# Minibinder designs against an Smr domain-containing protein

The target was an Smr domain-containing protein from the Terrabacteria group.

Target sequence: MHNLNLMGSNHLPSIDLHGMDRDTARILSKEFLEDQYSLGKRAVVIIHGKGKRVLKQEIHEMLKREKIVQDFFIDFFNDGATIVELIEKTKN

Starting binder sequence: MTREEAQARLRELLPRMVARAPDPGEKIAEILEKGKPNPPPIEDPKVAILFVIHKRLRNGIEAAVEALVAAGIDEADAREATELVKELR

The two are predicted to dock like this:
């Protein structure tokens, strides 16, 4: 684990997309978000890497479109990761 | 201050902010979930503090500081953390 007090968020669910192409990363991260939302999670981490600005941009564009995403921002301790807030899951 | 120095300071400051606040988790969660009944608890109050700053900085430093102080965070800590986040954005 790389330096793990990412905002004290060691316990947040995460997906690591480094090394993936844009389309694969977008698809897997979208599935990850949907899975975590279904589990009731409110915050997750997407790791996209520091040197892959294309990957970061693709993920951020996807996040803007996702209805289950309330907000997101770059991890202030690690600019290769984005912290994502999910909307509250509606009770059935 | 360099980016690395700001990150180190913020990493040091966040645990102190949590330790010095009475019941920070519930009050911070209420601010994040404003207007919702029975909000789920935020698992990590340090993450919740950063979300509050991120959201409220859109309306200026004072808006973020006021929100954190309303959650019980020491004002000087809230102001320092907000300024550090602004530098790191």
């Amino acid at each position: 684990m790389h330096n793990l007090n990412l905002m004290g968020s060691n316990h947040l669910p995460s997906i690591d997309l480094h090394g993936m192409d844009r389309d694969t990363a977008r698809i897997l991260s979208k599935e990850f978000l949907e899975d975590q939302y279904s589990l009731g999670k409110r915050a997750v981490v997407i790791i996209h890497g520091k040197g892959k600005r294309v990957l970061k941009q693709e993920i951020h564009e996807m996040l803007k479109r996702e209805k289950i995403v309330q907000d997101f921002f770059i991890d202030f301790f690690n600019d290769g990761a984005t912290i994502v807030e999910l909307i509250e899951k509606t009770k059935n | 201050m360099t980016r690395e120095e700001a990150q180190a300071r913020l990493r040091e400051l966040l645990p102190r902010m949590v330790a010095r606040a009475p019941d920070p988790g519930e009050k911070i969660a209420e601010i994040l979930e404003k207007g919702k009944p029975n909000p789920p608890p935020i698992e990590d109050p340090k993450v919740a503090i950063l979300f509050v700053i991120h959201k409220r900085l859109r309306n200026g430093i004072e808006a973020a500081v006021e929100a954190l102080v309303a959650a019980g965070i020491d004002e000087a800590d809230a102001r320092e953390a907000t300024e550090l986040v602004k530098e790191l954005r």

All structures and binding outcomes described here were predicted by computation, not measured.

## 1. Gln7→Val

For the Gln7→Val design, binding was expected to be weaker than the starting binder's. In helix 1, Gln7 had hydrogen-bonded to the backbone of target Phe76 and rested against target Phe77. Valine's side chain cannot form that bond, which may explain why the complex could not be modelled reliably.

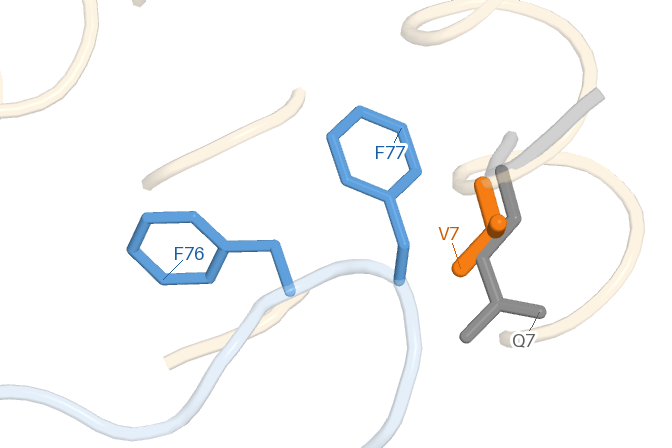
Gln7→Val beside target Phe76 and Phe77, with the old side chain gray, the new one orange and target residues blue. Only one of the repeated predictions is pictured each time, with dashes for its possible hydrogen bonds; a bond that most other predictions lack is treated as absent in the text.

## 2. Phe51→Asp

Set against the working design, still the starting sequence, Phe51→Asp was a weaker predicted binder, with an uncertain placement. The helix 3 ring had lain against Phe73 and Ile83 on the target's strands. A small, charged side chain probably suited this hydrophobic patch poorly.

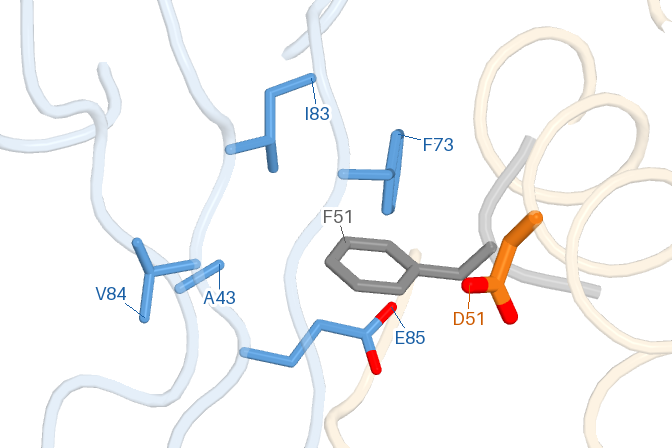
Phe51→Asp with target Phe73, Ile83 and Glu85.

## 3. Gln7→Lys + Leu50→His

Gln7→Lys + Leu50→His gave lower predicted affinity than the working design. Both positions had engaged target Phe76, Gln7 through a backbone hydrogen bond and Leu50, in helix 3, through nonpolar contact. No dependable arrangement emerged, and either substitution could have been responsible.

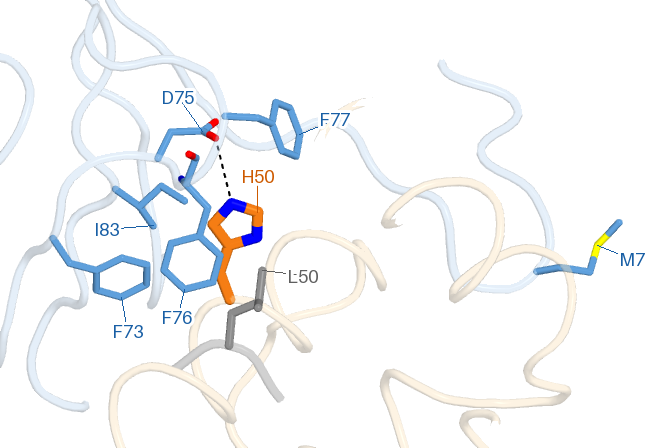
Leu50→His with target Phe73, Phe76 and Phe77.

## 4. Leu10→His + Arg58→Ile

With Leu10→His + Arg58→Ile, computed affinity decreased, and the binder's position became uncertain. Leu10 in helix 1 had touched target Phe77, while Arg58, in a loop, had formed a salt bridge with target Asp71. The pair made a hydrophobic contact more polar and removed a charge, both plausible costs.

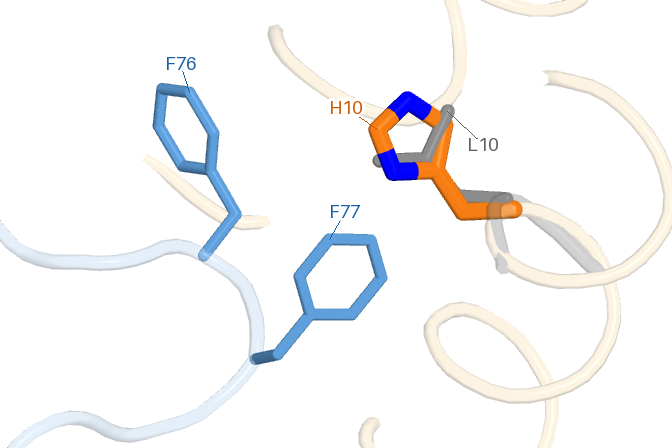
Leu10→His near target Phe76 and Phe77, overlaid on the earlier pose.

## 5. Leu10→Ser + Leu50→Trp

With Leu10→Ser + Leu50→Trp, the modelled complex seemed more loosely bound and had no reliable geometry. The leucines had contacted target Phe77 and Phe76, respectively. Serine may have been too small to cover its ring, or tryptophan too bulky to fit.

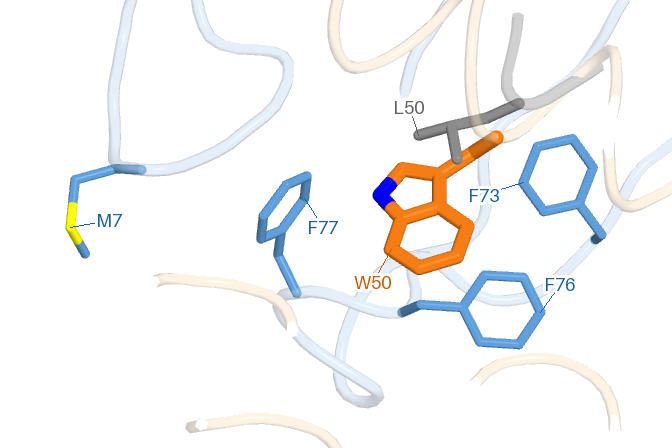
Leu50→Trp with target Phe73, Phe76 and Phe77.

## 6. Leu10→Tyr + His54→Arg

For Leu10→Tyr + His54→Arg, expected binding was far weaker than the working design's. His54 in helix 3 had hydrogen-bonded to target Asp71 and leaned on target Phe73. Arginine could in principle pair with that aspartate, but no trustworthy complex emerged. Its length, or tyrosine's bulk beside target Phe77, may have interfered.

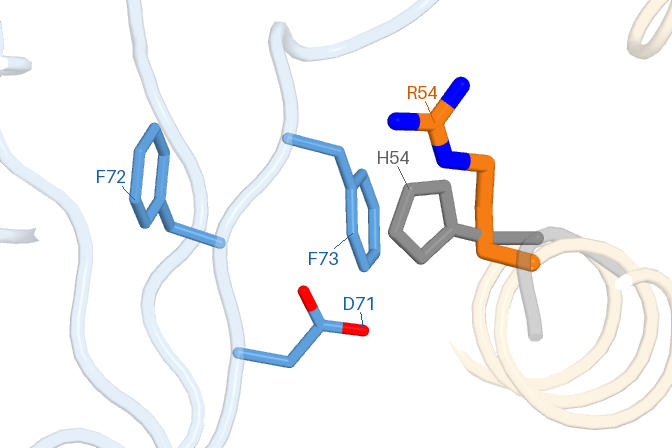
His54→Arg with target Asp71, Phe72 and Phe73.

## 7. Arg11→Ala

The Arg11→Ala design was predicted to bind about as well as the working design and was not kept. Alanine still touched target Phe77 from helix 1, suggesting that arginine's length and charge contributed little at this stage.

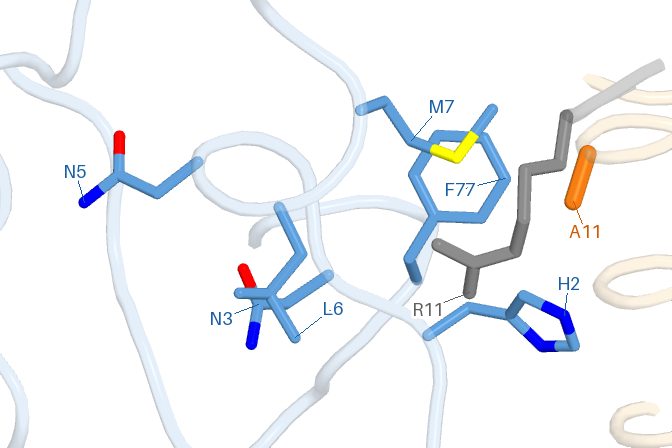
Arg11→Ala with target Leu6, Met7 and Phe77.

## 8. Leu10→Met

Leu10→Met gave similar predicted affinity, leaving the working design unchanged. Methionine preserved the contact with target Phe77 and also reached target Phe76, while binder His54 lost its hydrogen bond to target Asp71. A flexible hydrophobic side chain thus appeared acceptable here.

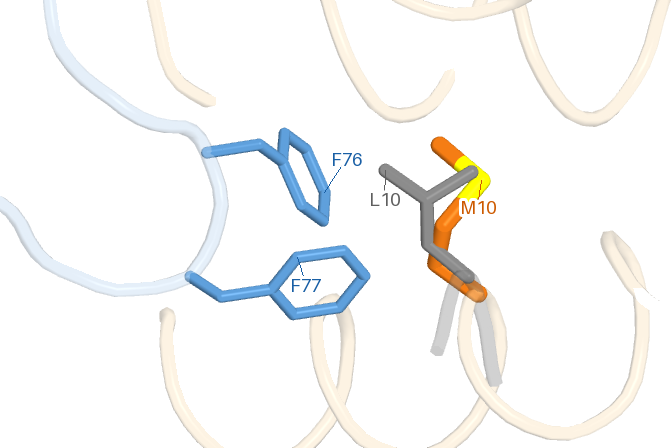
Leu10→Met with target Phe76 and Phe77.

## 9. Phe51→Asn + Lys55→Met

Computed affinity decreased with Phe51→Asn + Lys55→Met, and the binder could not be placed with confidence. The pair removed both the ring against target Phe73 and Ile83 and the helix 3 charge that had bridged target Asp71 and Glu85. Losing the ring had already been costly in design 2, so methionine's share was unclear.

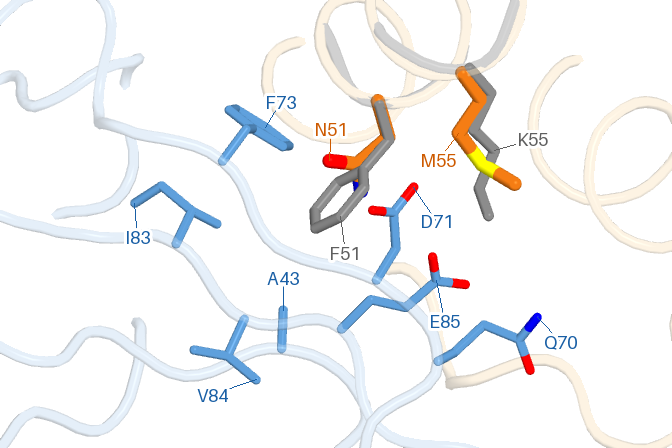
Phe51→Asn + Lys55→Met near target Asp71, Phe73, Ile83 and Glu85, overlaid on the earlier pose.

## 10. Lys55→Leu + Leu88→Ala

With Lys55→Leu + Leu88→Ala, the predicted complex seemed looser and its arrangement was uncertain. Leucine could not replace lysine's salt bridges to target Asp71 and Glu85. Alanine shortened a helix 5 side chain that had met target Phe76. Either loss could have mattered.

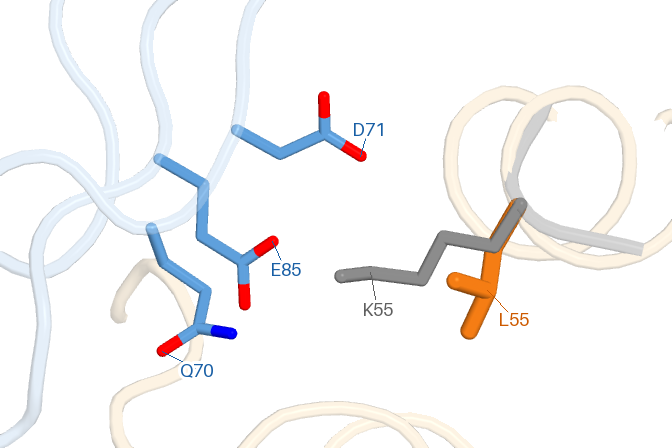
Lys55→Leu near target Asp71 and Glu85, overlaid on the earlier pose.

## 11. Leu50→Gln + Arg58→Lys

For Leu50→Gln + Arg58→Lys, binding was expected to be stronger, and this became the working design. Gln50 kept leucine's contact with target Phe76, reached target Phe73 and hydrogen-bonded to the Phe76 backbone. Lys58 only grazed target Asp71, giving up arginine's salt bridge.

Binder Gln7 moved its hydrogen bond from target Phe76 to Asp79, binder Arg11 bonded to the target Phe77 backbone, and binder Leu88 left target Phe76. Glutamine's mix of packing and polar contact was the likelier benefit, although it was not tested alone.

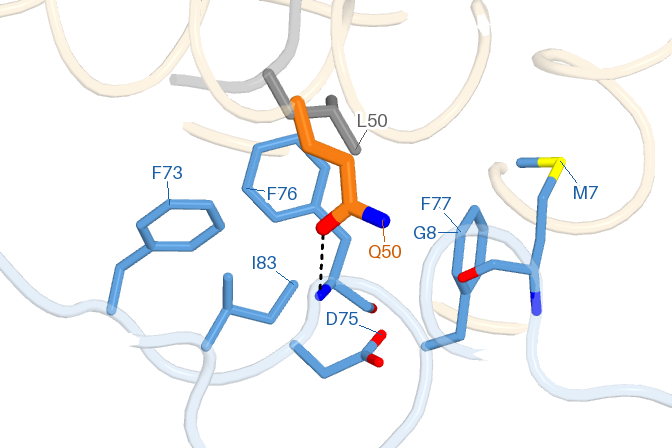
Leu50→Gln with target Phe73, Phe76 and Phe77.

## 12. Gln7→His + Gln50→Ile

Set against the new working design, Gln7→His + Gln50→Ile was a far weaker predicted binder, with no dependable placement. The glutamines had hydrogen-bonded to target Asp79 and the target Phe76 backbone, respectively. Isoleucine has no side-chain donor, and histidine may have lacked the right geometry.

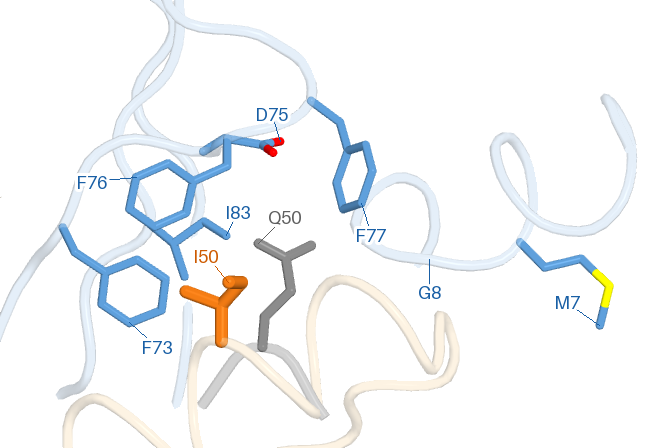
Gln50→Ile with target Phe73, Phe76 and Phe77.

## 13. Leu32→Met + Pro40→Lys

Leu32→Met + Pro40→Lys gave far higher predicted affinity and was carried forward. Position 32, in helix 2, had no consistent target contact before or after. In the binder's loop, Pro40 had rested on target Arg42 and Glu85. Lys40 instead hydrogen-bonded to the target Gly40 backbone and used its own backbone to bond with target Arg42 and Glu88. Proline lacks a backbone NH, so replacing it plausibly helped, though the substitutions were not separated.

The binder also shifted, and its Gln7 returned to the target Phe76 backbone. Binder Glu33 gained a salt bridge with target Arg42 but approached the like-charged target Glu88.

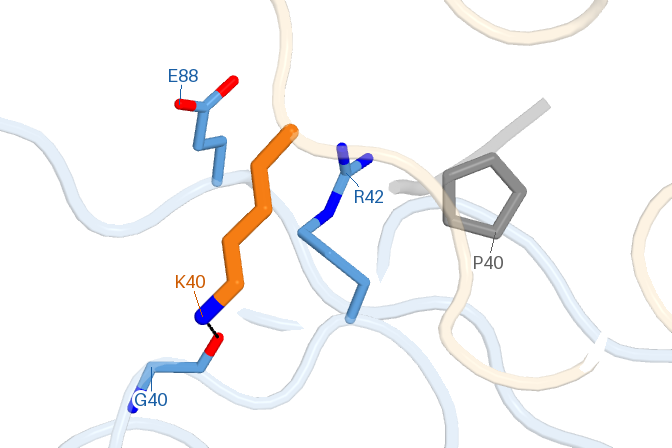
Pro40→Lys with target Gly40, Arg42 and Glu88, the old binder overlaid on the new pose.

## 14. Lys34→Pro + Asp44→His

Computed affinity fell sharply with Lys34→Pro + Asp44→His, both in the binder's loop. Position 34 made no lasting target contact either way. Asp44 had touched target Asn10 and Leu12, whereas histidine kept only Leu12. Binder Lys40 lost its backbone bonds to target Arg42 and Glu88, suggesting that one or both substitutions had distorted the loop.

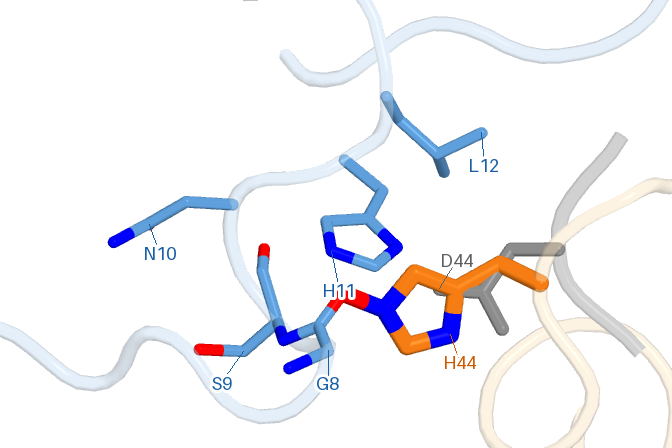
Asp44→His with target Asn10, His11 and Leu12.

## 15. Val85→Ile

With Val85→Ile, the modelled complex seemed more tightly bound, and it became the working design. Both side chains met target Phe76 from helix 5, and isoleucine's extra carbon may have improved the fit. Binder Phe51 gained contact with target Phe72 and Val84, and binder Ile42 with target Glu85. However, binder Arg3 lost a salt bridge to target Asp79 and binder Arg11 its bond to the target Phe77 backbone, so the contacts only partly explained the gain.

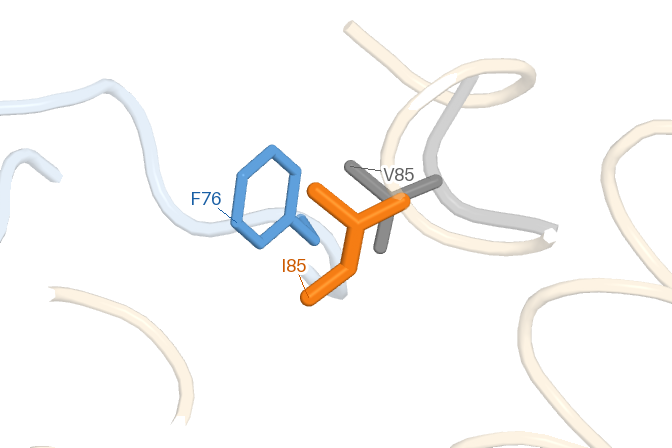
Val85→Ile with target Phe76.

## 16. His54→Phe

For His54→Phe, expected binding was on par with the working design's, and histidine was retained. Phenylalanine gave up the hydrogen bond to target Asp71 but lay against target Asp71, Phe72 and Phe73. Broader packing apparently offset the lost bond.

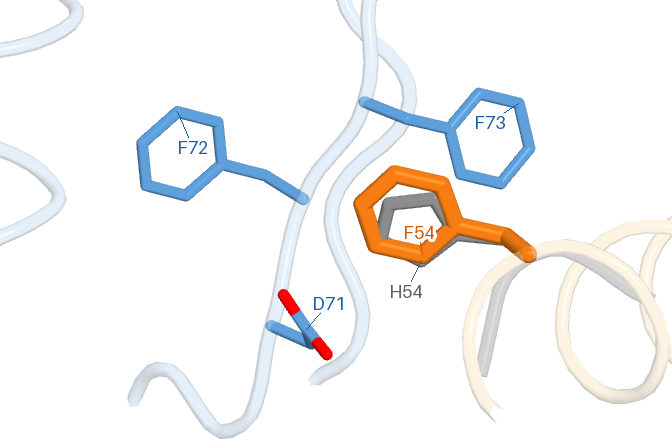
His54→Phe with target Asp71, Phe72 and Phe73.

## 17. Leu10→Lys + Lys46→Ser

The Leu10→Lys + Lys46→Ser design was a far weaker predicted binder than the working design. Lys10 kept contact with target Phe77 and added a hydrogen bond to the target Phe76 backbone and a salt bridge with target Asp79. Ser46 in helix 3 touched target Phe77, where lysine had made no stable contact. But the binder moved: its Gln7 and Arg11 left target Phe77, and Gln7 lost its bond to target Phe76. The new polar contacts apparently did not compensate for disturbing helix 1.

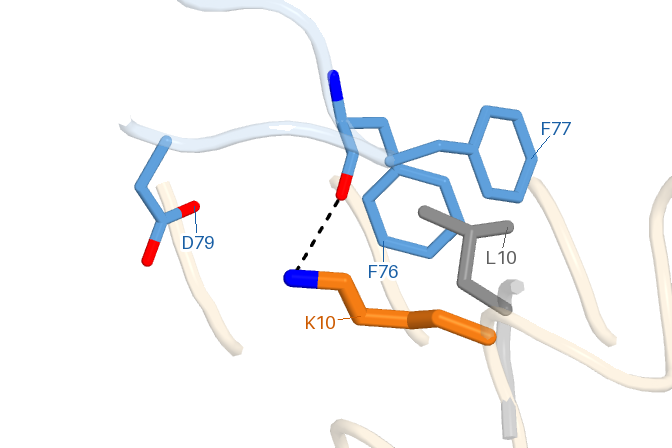
Leu10→Lys with target Phe76, Phe77 and Asp79, the old binder overlaid on the new pose.

## 18. Leu10→Tyr + Pro41→Ala

Leu10→Tyr + Pro41→Ala gave far lower predicted affinity and no reliable complex. Binder Pro41 had only brushed target Arg42, though it may have stiffened its own loop. Tyr10 had also featured in design 6, making crowding at target Phe77 a reasonable but unisolated suspect.

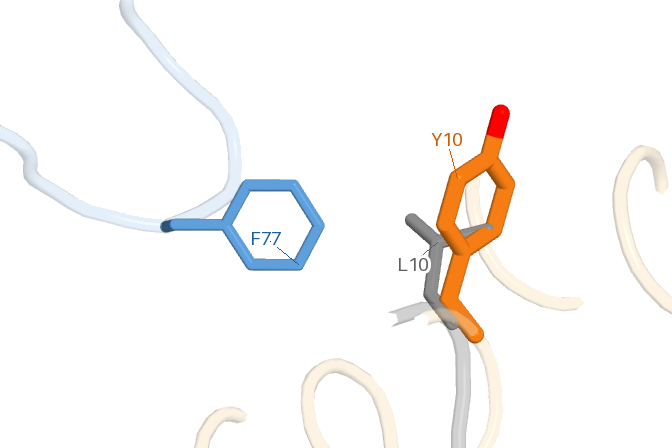
Leu10→Tyr near target Phe77, overlaid on the earlier pose.

## 19. Gln50→Leu + Phe51→His

Computed affinity decreased with Gln50→Leu + Phe51→His. Leu50 preserved glutamine's contacts with target Phe73 and Phe76 and added target Met7. Phe51 had spanned target Asp71 to Phe73 and Ile83 to Glu85, but histidine engaged only Glu85, through packing and a hydrogen bond. Binder Lys55 also lost its salt bridge to that glutamate. The shrunken footprint at position 51 seemed the likelier cause.

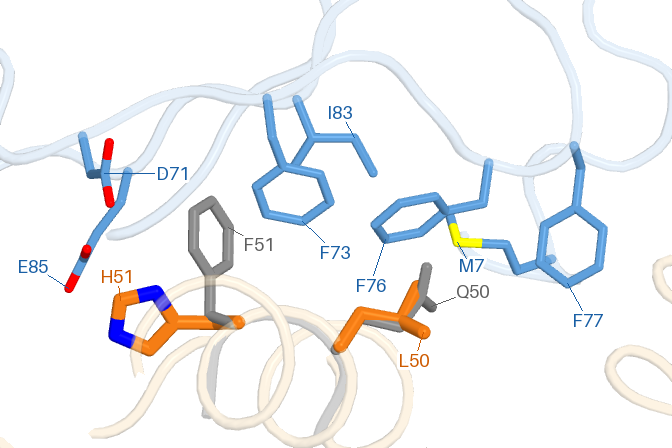
Gln50→Leu + Phe51→His with target Phe73, Phe76, Ile83 and Glu85.

## What the predictions favored

Design 15 was the best overall, carrying Leu32→Met + Pro40→Lys + Leu50→Gln + Arg58→Lys + Val85→Ile. It had a confidently modelled interface and was predicted to bind far better than the start.

Final binder sequence: MTREEAQARLRELLPRMVARAPDPGEKIAEIMEKGKPNPKPIEDPKVAIQFVIHKRLKNGIEAAVEALVAAGIDEADAREATELIKELR

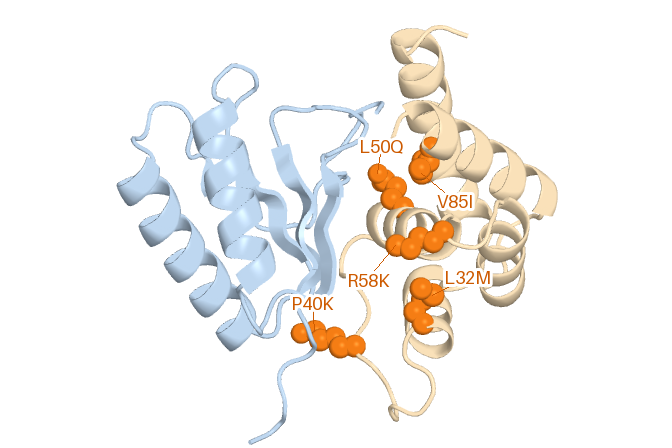
The final complex, with the target pale blue, the binder pale orange and side chains that differ from the start as orange spheres.

The predictions favored close packing around the target's aromatic residues. Binder Phe51 covered the strands around target Phe73 and Ile83, while binder Gln50, Ile85 and Leu88 met target Phe76. Against target Phe77, binder position 10 suited leucine or methionine, and position 11 tolerated alanine in the starting design. Binder position 54 accepted histidine or phenylalanine beside target Phe73.

The favored polar contacts ran from binder Gln7 to the target Phe76 backbone, from binder Lys55 to target Glu85, and from binder Lys40 to target Gly40, Arg42 and Glu88.

The predictions argued against replacing binder Gln7 or putting a polar side chain at position 51. With less certainty, because the substitutions came in pairs, they also disfavored polar or bulky residues at binder position 10, removing the charge at 55, and changes that disturbed the loop around Lys40.